# Mutating a nanobody against an acidic face of an MliC family protein

An acidic surface poses a problem of balance. Its carboxylates offer salt bridges and hydrogen bonds, but a binder must displace water to reach them while also fitting the nonpolar groups nearby. The site studied here, on an MliC family protein from Morganellaceae, combined glutamates and aspartates with aromatic side chains on β-strands.

Target sequence: MKVAFPDAKTAVMVYSDEIIVLKEAVAASGARYVGENFQLWSNGKNELNLASISEDDAVKGKVAEDKGRTCKLVK

Starting nanobody: QVQLVESGGGLVQPRGSLRLSCAASGFTVRNYRMSWYRQAPGKEREMVSTIRASGGRTNYSDSVKGRFTISRDNAKNTVYLHMNSLKPEDTAVYYCNALIFSYDPWGQGTQVTVSS

Backbone model:
């Protein structure tokens, strides 16, 4: 998984040869991004949580029910 | 309880057609990305096709593009793979998957065999 942050409100991820654009979403802490049924959430240094968000939850602005998996940023 | 059940596989002649079905329970196929994968003997599993939750945007591997079509029937909570112009190279076990990272749900697979 490759991720870039072109600005503070946007994340761009490559997943399975598809370019996914995610937009900043409401979060109590960290930075949360939602798009295309993906949720990326940064809770600290060099780690991201990648989860699937249902279409219904994304439309309603809710947090994904999928616990996801934690990925480590490598650079 | 999340479950995926594939069906519709079988023996078919080259240039033939087949429709695979993936019946889902425990979640709504409209809400998640759904995919078909296949695995031939001695090979790694490879992506065949994906359909997005909303908007219905689809992706296909180069090896099947123009021959296979993924579709979804939300009323039946079922995803289909319509396979046309089948080739011996398409022989594999075909698996359905829902993109839910903590669960990673897969069906048991359905065998497709293309031979003359």
């Amino acid at each position: 998984m490759k991720v870039a942050f072109p600005d503070a409100k946007t994340a761009v991820m490559v997943y399975s040869d598809e370019i996914i654009v995610l937009k900043e979403a409401v979060a109590a802490s960290g930075a949360r991004y939602v798009g295309e049924n993906f949720q990326l959430w940064s809770n600290g240094k060099n780690e991201l949580n990648l989860a699937s968000i249902s279409e219904d939850d994304a439309v309603k602005g809710k947090v994904a029910e999928d616990k996801g998996r934690t990925c480590k940023l490598v650079k | 309880q999340v479950q995926l059940v594939e069906s519709g596989g079988g023996l078919v002649q080259p240039r033939g057609s087949l429709r695979l079905s993936c019946a889902a329970s425990g979640f709504t196929v409209r809400n998640y990305r759904m995919s078909w994968y296949r695995q031939a003997p001695g090979k790694e599993r490879e992506m065949v096709s994906t359909i997005r939750a909303s908007g219905g945007r689809t992706n296909y591997s180069d090896s099947v593009k123009g021959r296979f079509t993924i579709s979804r029937d939300n009323a039946k909570n079922t995803v289909y793979l319509h396979m046309n112009s089948l080739k011996p190279e398409d022989t594999a076990v075909y698996y359905c998957n829902a993109l839910i990272f903590s669960y990673d749900p897969w069906g048991q697979g359905t065998q497709v065999t293309v031979s003359s």

Nothing was measured in the laboratory: every structure was modelled, and every effect was judged from computation. Residues are numbered sequentially along each chain, not by an antibody scheme.

Initially, the nanobody's CDR1 and CDR2 loops faced target E18, E36 and D56, while F101 in CDR3 lay against target Y15, F38, L50, A51, S52 and G68. Each design was built on, and compared with, the best found up to that point, called the working design.

## N31Y, R57N and S102W

In CDR1, N31 hydrogen-bonded to target E55 and D56, and in CDR3, S102 bonded to target D66. R57 in CDR2 had no stable partner. Replacing all three was predicted to be damaging, and no reliable binding mode emerged. Two aromatic rings may have disrupted the polar contacts, but the mutations could not be judged separately.

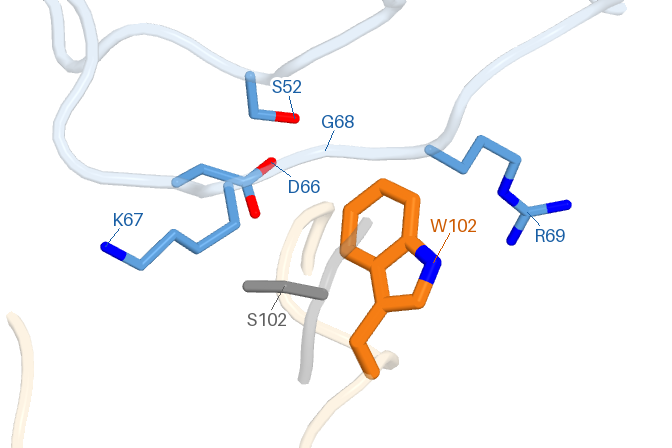
S102W is overlaid on the earlier pose near target D66, K67 and G68, with the old side chain gray, the new one orange and target residues blue. Only one of the repeated predictions is pictured each time, with dashes for its possible hydrogen bonds; the text follows the consensus of the predictions, so the two can differ.

## R30Y

R30 in CDR1 formed a salt bridge with target D56. Tyrosine was predicted to be tolerated, with no real gain. Its ring rested against target E55, suggesting that the salt bridge was dispensable or that packing compensated for it.

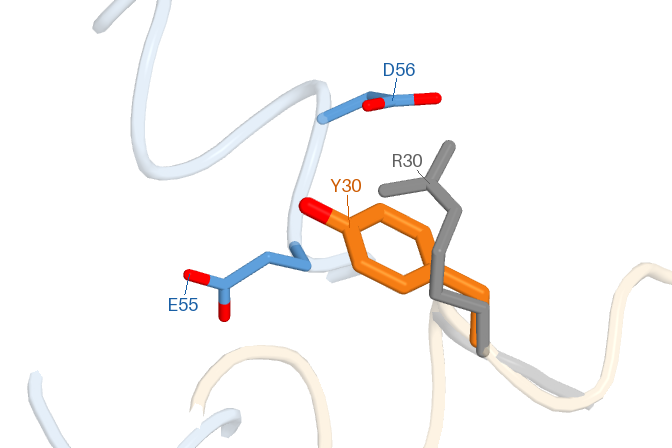
R30Y is shown beside target E55 and D56.

## N59H

N59 in CDR2 only grazed target E18. The prediction for histidine was neutral. It made no lasting contact, so little was apparently gained or lost.

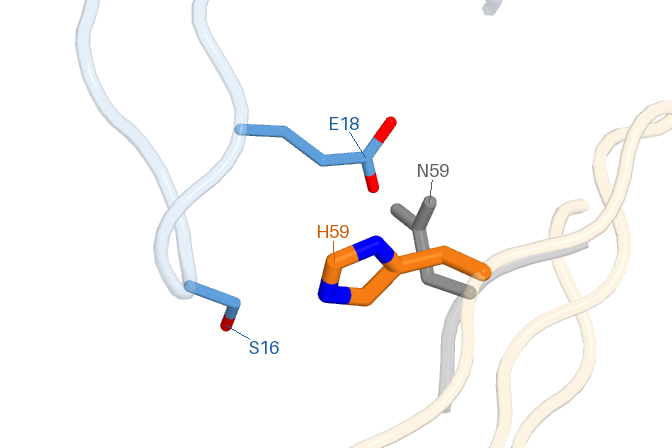
N59H is shown near target S16 and E18.

## Y32L

The ring of Y32 in CDR1 lay against target S52 and S54. Leucine was predicted to be tolerated. It retained only the contact with target S54, implying that this packing did not require an aromatic ring.

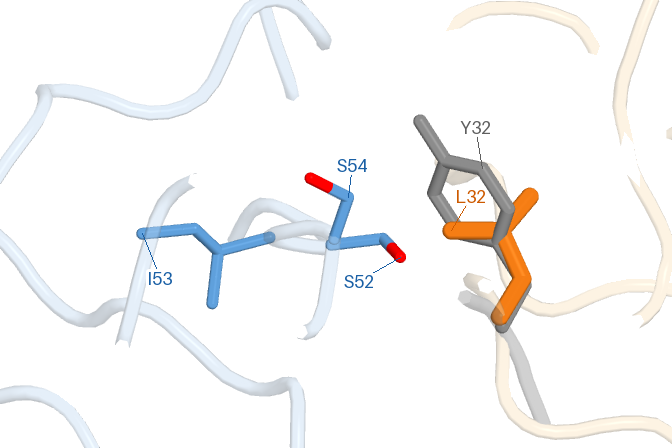
Y32L is shown with target S52, I53 and S54.

## R57M

This mutation removed the charge of R57, which lacked a consistent target contact. The predicted effect was negligible. Methionine found no partner either, which probably explains the indifference.

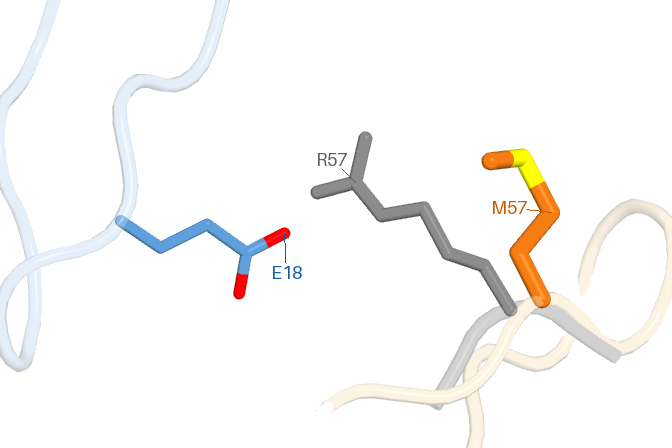
R57M is shown near target E18.

## R33E, R57D and I100E

R33 in CDR1 formed salt bridges with target E18 and E36 and touched target F38. R57 was unpaired, and I100 in CDR3 contacted target D66. Making all three acidic was predicted to be severely damaging, leaving no credible complex. Repulsion from the target's carboxylates was the likely cause, although no single mutation could be blamed.

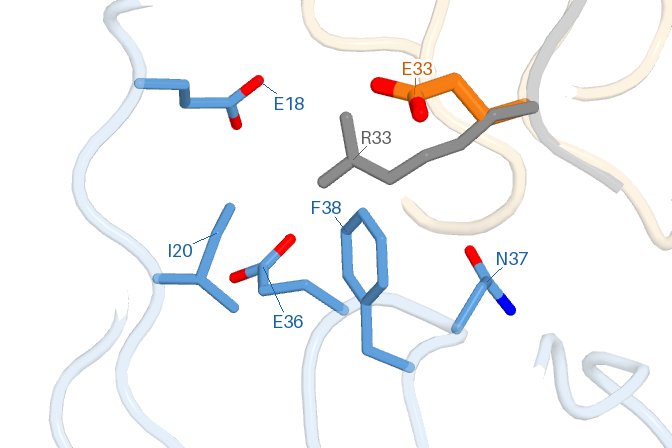
R33E is overlaid on the earlier pose near target E18, E36 and F38.

## L99Y

L99 in CDR3 sat against target Y15 and F38, with a backbone hydrogen bond to target S52. In the model, tyrosine was tolerated without advantage. It kept both aromatic neighbours but lost the backbone bond. New contacts from binder Y32 to target I53, and from framework Y37 to target S16, may have offset that loss.

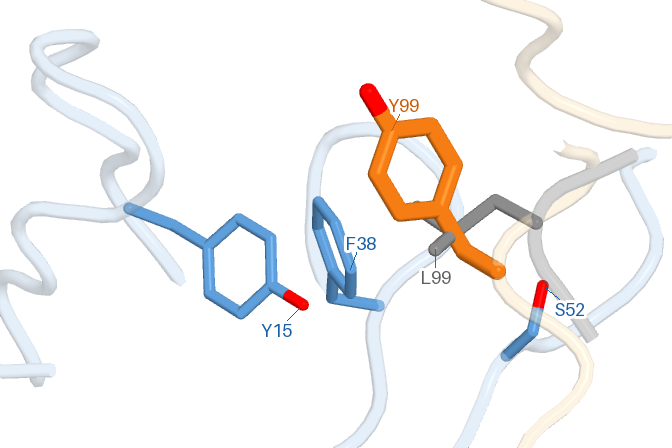
L99Y is shown with target Y15, F38 and S52.

## R33Q

Here R33, the partner of target E18, E36 and F38, alone became a neutral amide. The mutation was predicted to be advantageous, and this became the working design. Q33 had no persistent contact, and binder R30 lost its bridge to target D56, while binder A53 gained packing on target N37 and binder S102 on target G68. A slight resettling of the loops may have helped, but the contacts did not clearly explain the gain.

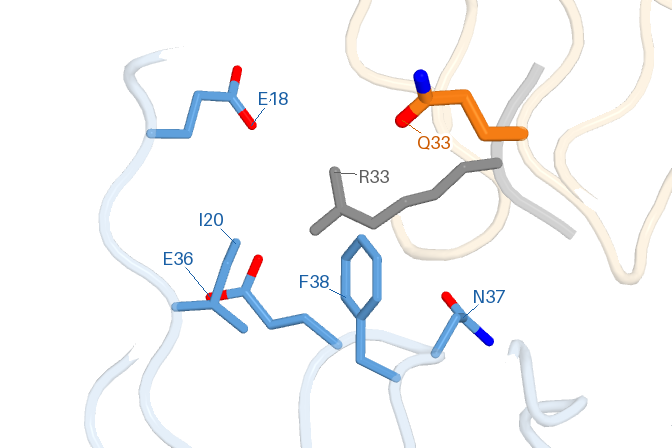
R33Q is shown with target E18, E36, N37 and F38.

## L99V

Valine shortened the L99 side chain that reached target Y15 and F38. The model rated the change as tolerated, and leucine stayed in the working design. V99 lost target F38 but kept Y15 and the backbone bond to S52, which seemed sufficient.

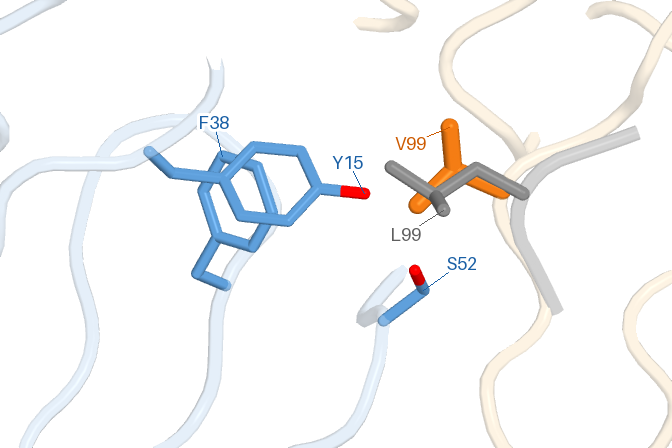
L99V is shown with target Y15, F38 and S52.

## Y32R, S102H and D104E

Y32 touched target S52, S102 bonded to target D66 and lay against K67 and G68, and D104 in CDR3 brushed target R69. Together, the three replacements were predicted to be highly damaging. The nanobody could no longer be placed with confidence, and the responsible mutation remained unidentified.

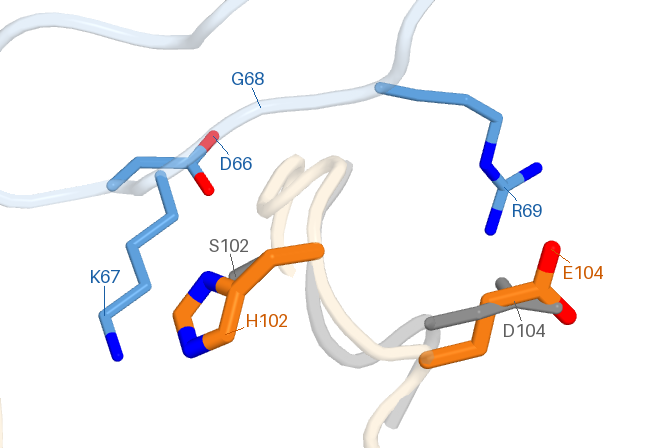
S102H and D104E are shown with target D66, K67, G68 and R69.

## L99P

Proline replaced L99, which packed on target Y15 and F38 and bonded through its backbone to target S52. The predicted damage was severe, with no dependable pose. Proline lacks an amide hydrogen and restricts the backbone. Since Y99 had managed without the backbone bond, distortion of CDR3 was the more plausible explanation.

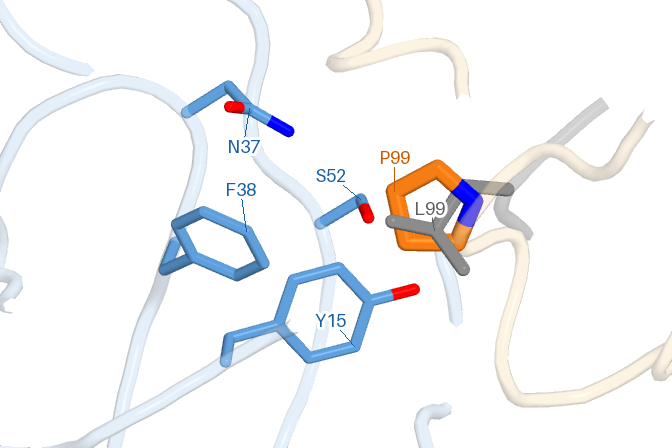
L99P is shown with target Y15, F38 and S52.

## S102T

Threonine added a methyl group to S102, which bonded to target D66 and touched K67 and G68. This was predicted to be damaging. T102 nevertheless kept the bonds to target D66 and added others to the backbone of K67 and G68, in place of packing on them. Branching near the backbone may have fitted poorly, but the hydrogen bonds alone did not account for the result.

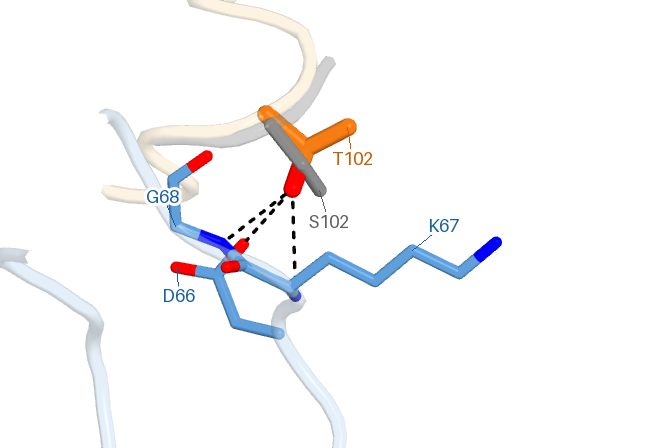
S102T is shown with target D66, K67 and G68.

## L99F

Phenylalanine brought a ring to the place where L99 met target Y15 and F38. It was predicted to be strongly damaging and gave no trustworthy pose. Size alone was an inadequate explanation, because tyrosine had been tolerated. The missing hydroxyl may have mattered, or the different background, which now held Q33 instead of R33.

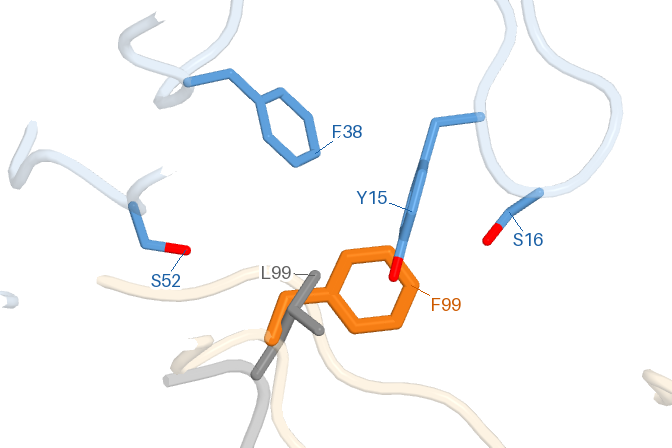
L99F is shown with target Y15, S16, F38 and S52.

## S54F, L99I and I100V

Binder S54 in CDR2 made a backbone bond to target N37, L99 contacted target Y15, F38 and S52, and I100 touched target D66. The combination was predicted to be damaging, and the pose shifted. F54 settled on target S52, I53 and S54, I99 met target Y15 and R69, and V100 lost steady contact. Binder Y32 moved from target S52 to D66. The new packing apparently compensated poorly for the old arrangement, though the cause of the shift was not isolated.

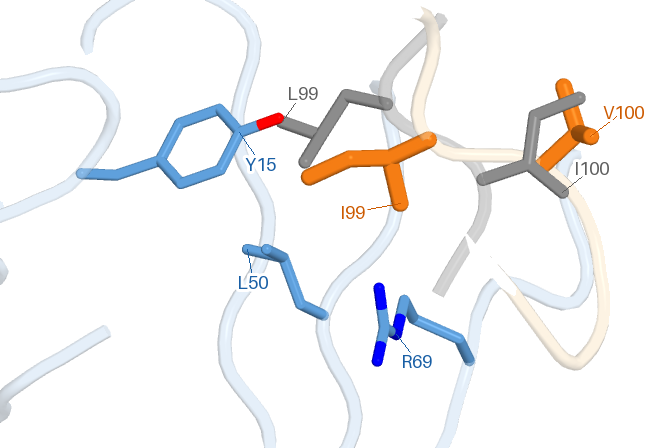
L99I and I100V are shown near target Y15, L50 and R69, with the old binder overlaid on the new pose.

## S102Q

Glutamine lengthened the polar side chain at S102, the partner of target D66, K67 and G68. The prediction was advantageous, so Q102 joined Q33 in the working design. It preserved the backbone bond to target D66, gave up the side-chain bond, and both packed against target K67 and bonded to its backbone. Unlike threonine, glutamine is unbranched near the backbone, which may have let it follow this target loop more comfortably.

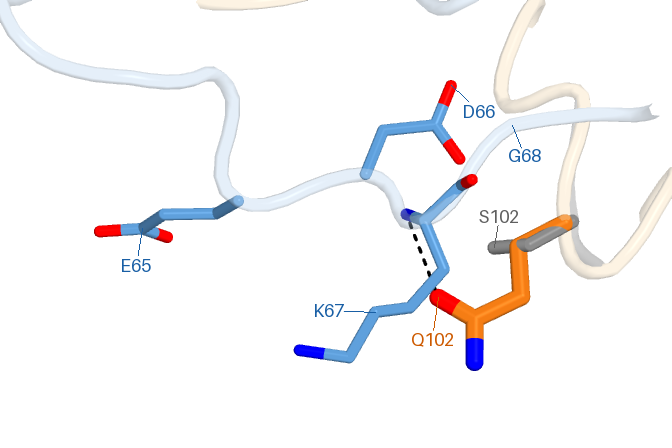
S102Q is shown with target E65, D66, K67 and G68.

## R52E

R52 in CDR2 formed salt bridges with target E18 and E36 and bonded to the E36 backbone. Reversing its charge was predicted to be very damaging, and no convincing complex remained. Glutamate probably turned attraction into repulsion, in a design that already lacked R33.

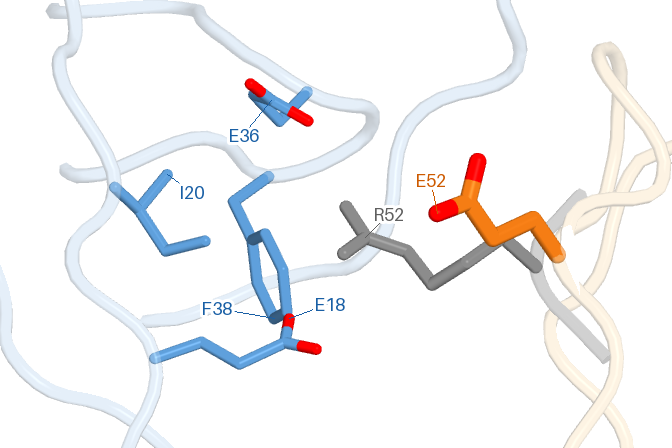
R52E is overlaid on the earlier pose near target E18, E36 and F38.

## Q33R, A53S and L99V

Q33 had no stable contact, A53 in CDR2 touched target N37, and L99 met target Y15, F38 and S52. These mutations were jointly predicted to be advantageous, and all were carried forward. The restored R33 bridged target E18 and E36 and packed on N37 and F38. Binder S53 hydrogen-bonded to target N37 and the E55 backbone, while V99 kept target Y15 and S52.

Elsewhere, binder Y37 bonded to target S16, binder S54 bonded to target D56, and R57 switched from target E18 to E36. Bonds from N59 to target E18 and from F101 to target R69 disappeared. The reorganized polar network may explain the gain, but no one mutation could be credited, particularly as removing R33 had helped earlier.

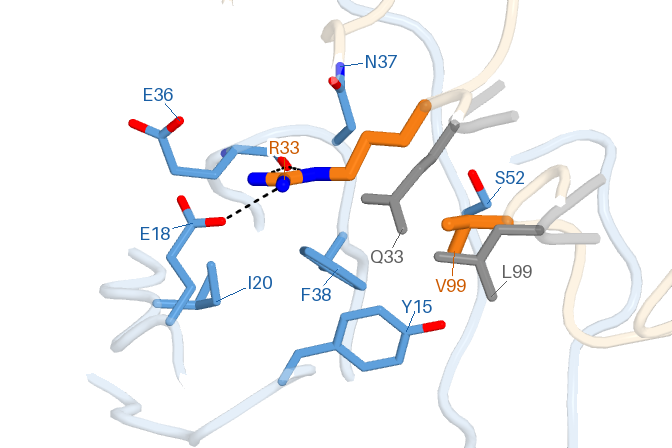
L99V and Q33R are shown with target Y15, E18, E36, F38 and S52.

## S53L

Binder S53 bonded to target N37 and the E55 backbone. Leucine was predicted to be tolerated but no better, so serine was retained. L53 kept the backbone bond to target N37 and packed on E36, while binder S54 exchanged target D56 for E55. The serine hydroxyl therefore appeared replaceable.

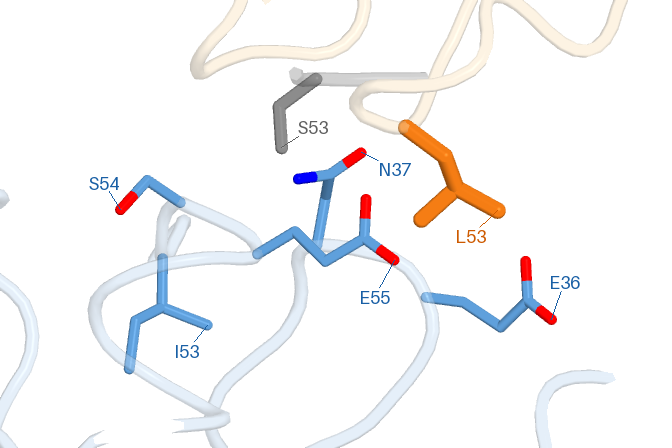
S53L is shown with target E36, N37 and E55.

## The resulting design and the target's preferences

The best design differed from the start by A53S, L99V and S102Q, position 33 having returned to arginine. It was predicted to be far better than the starting nanobody, with a confidently modelled interface.

Final nanobody: QVQLVESGGGLVQPRGSLRLSCAASGFTVRNYRMSWYRQAPGKEREMVSTIRSSGGRTNYSDSVKGRFTISRDNAKNTVYLHMNSLKPEDTAVYYCNAVIFQYDPWGQGTQVTVSS

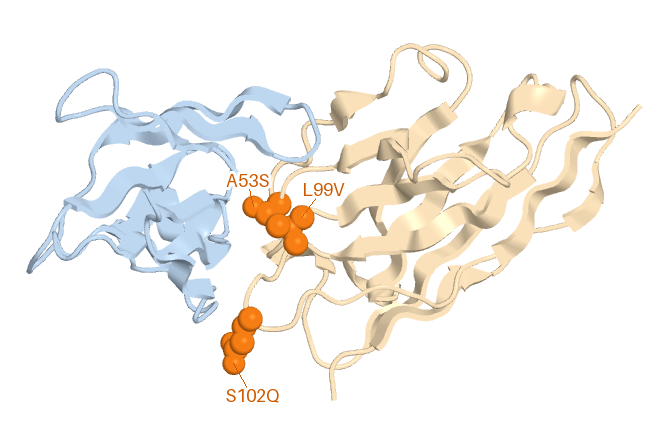
The final complex is shown with the target pale blue, the binder pale orange and side chains differing from the start as orange spheres.

The predictions favored an interface built on two regions. In the first, binder arginines faced target E18 and E36. R52 was the clearest one to retain, while the value of R33 seemed to depend on its neighbours. In the second, CDR3 covered the patch around target Y15 and F38, with the aromatic F101 making the broadest contact, although it was never mutated. Beside it, the models favored valine or leucine at 99 and a long, flexible polar side chain, glutamine, at 102, with backbone bonds to target S52 and D66.

Binder positions 30, 32, 53, 57 and 59 each accepted a substitution with little predicted effect. The predictions argued against acidic residues facing the target's glutamates, proline or phenylalanine at 99, and threonine at 102. Rings at 102 appeared only in damaging combinations, so the case against them was less certain.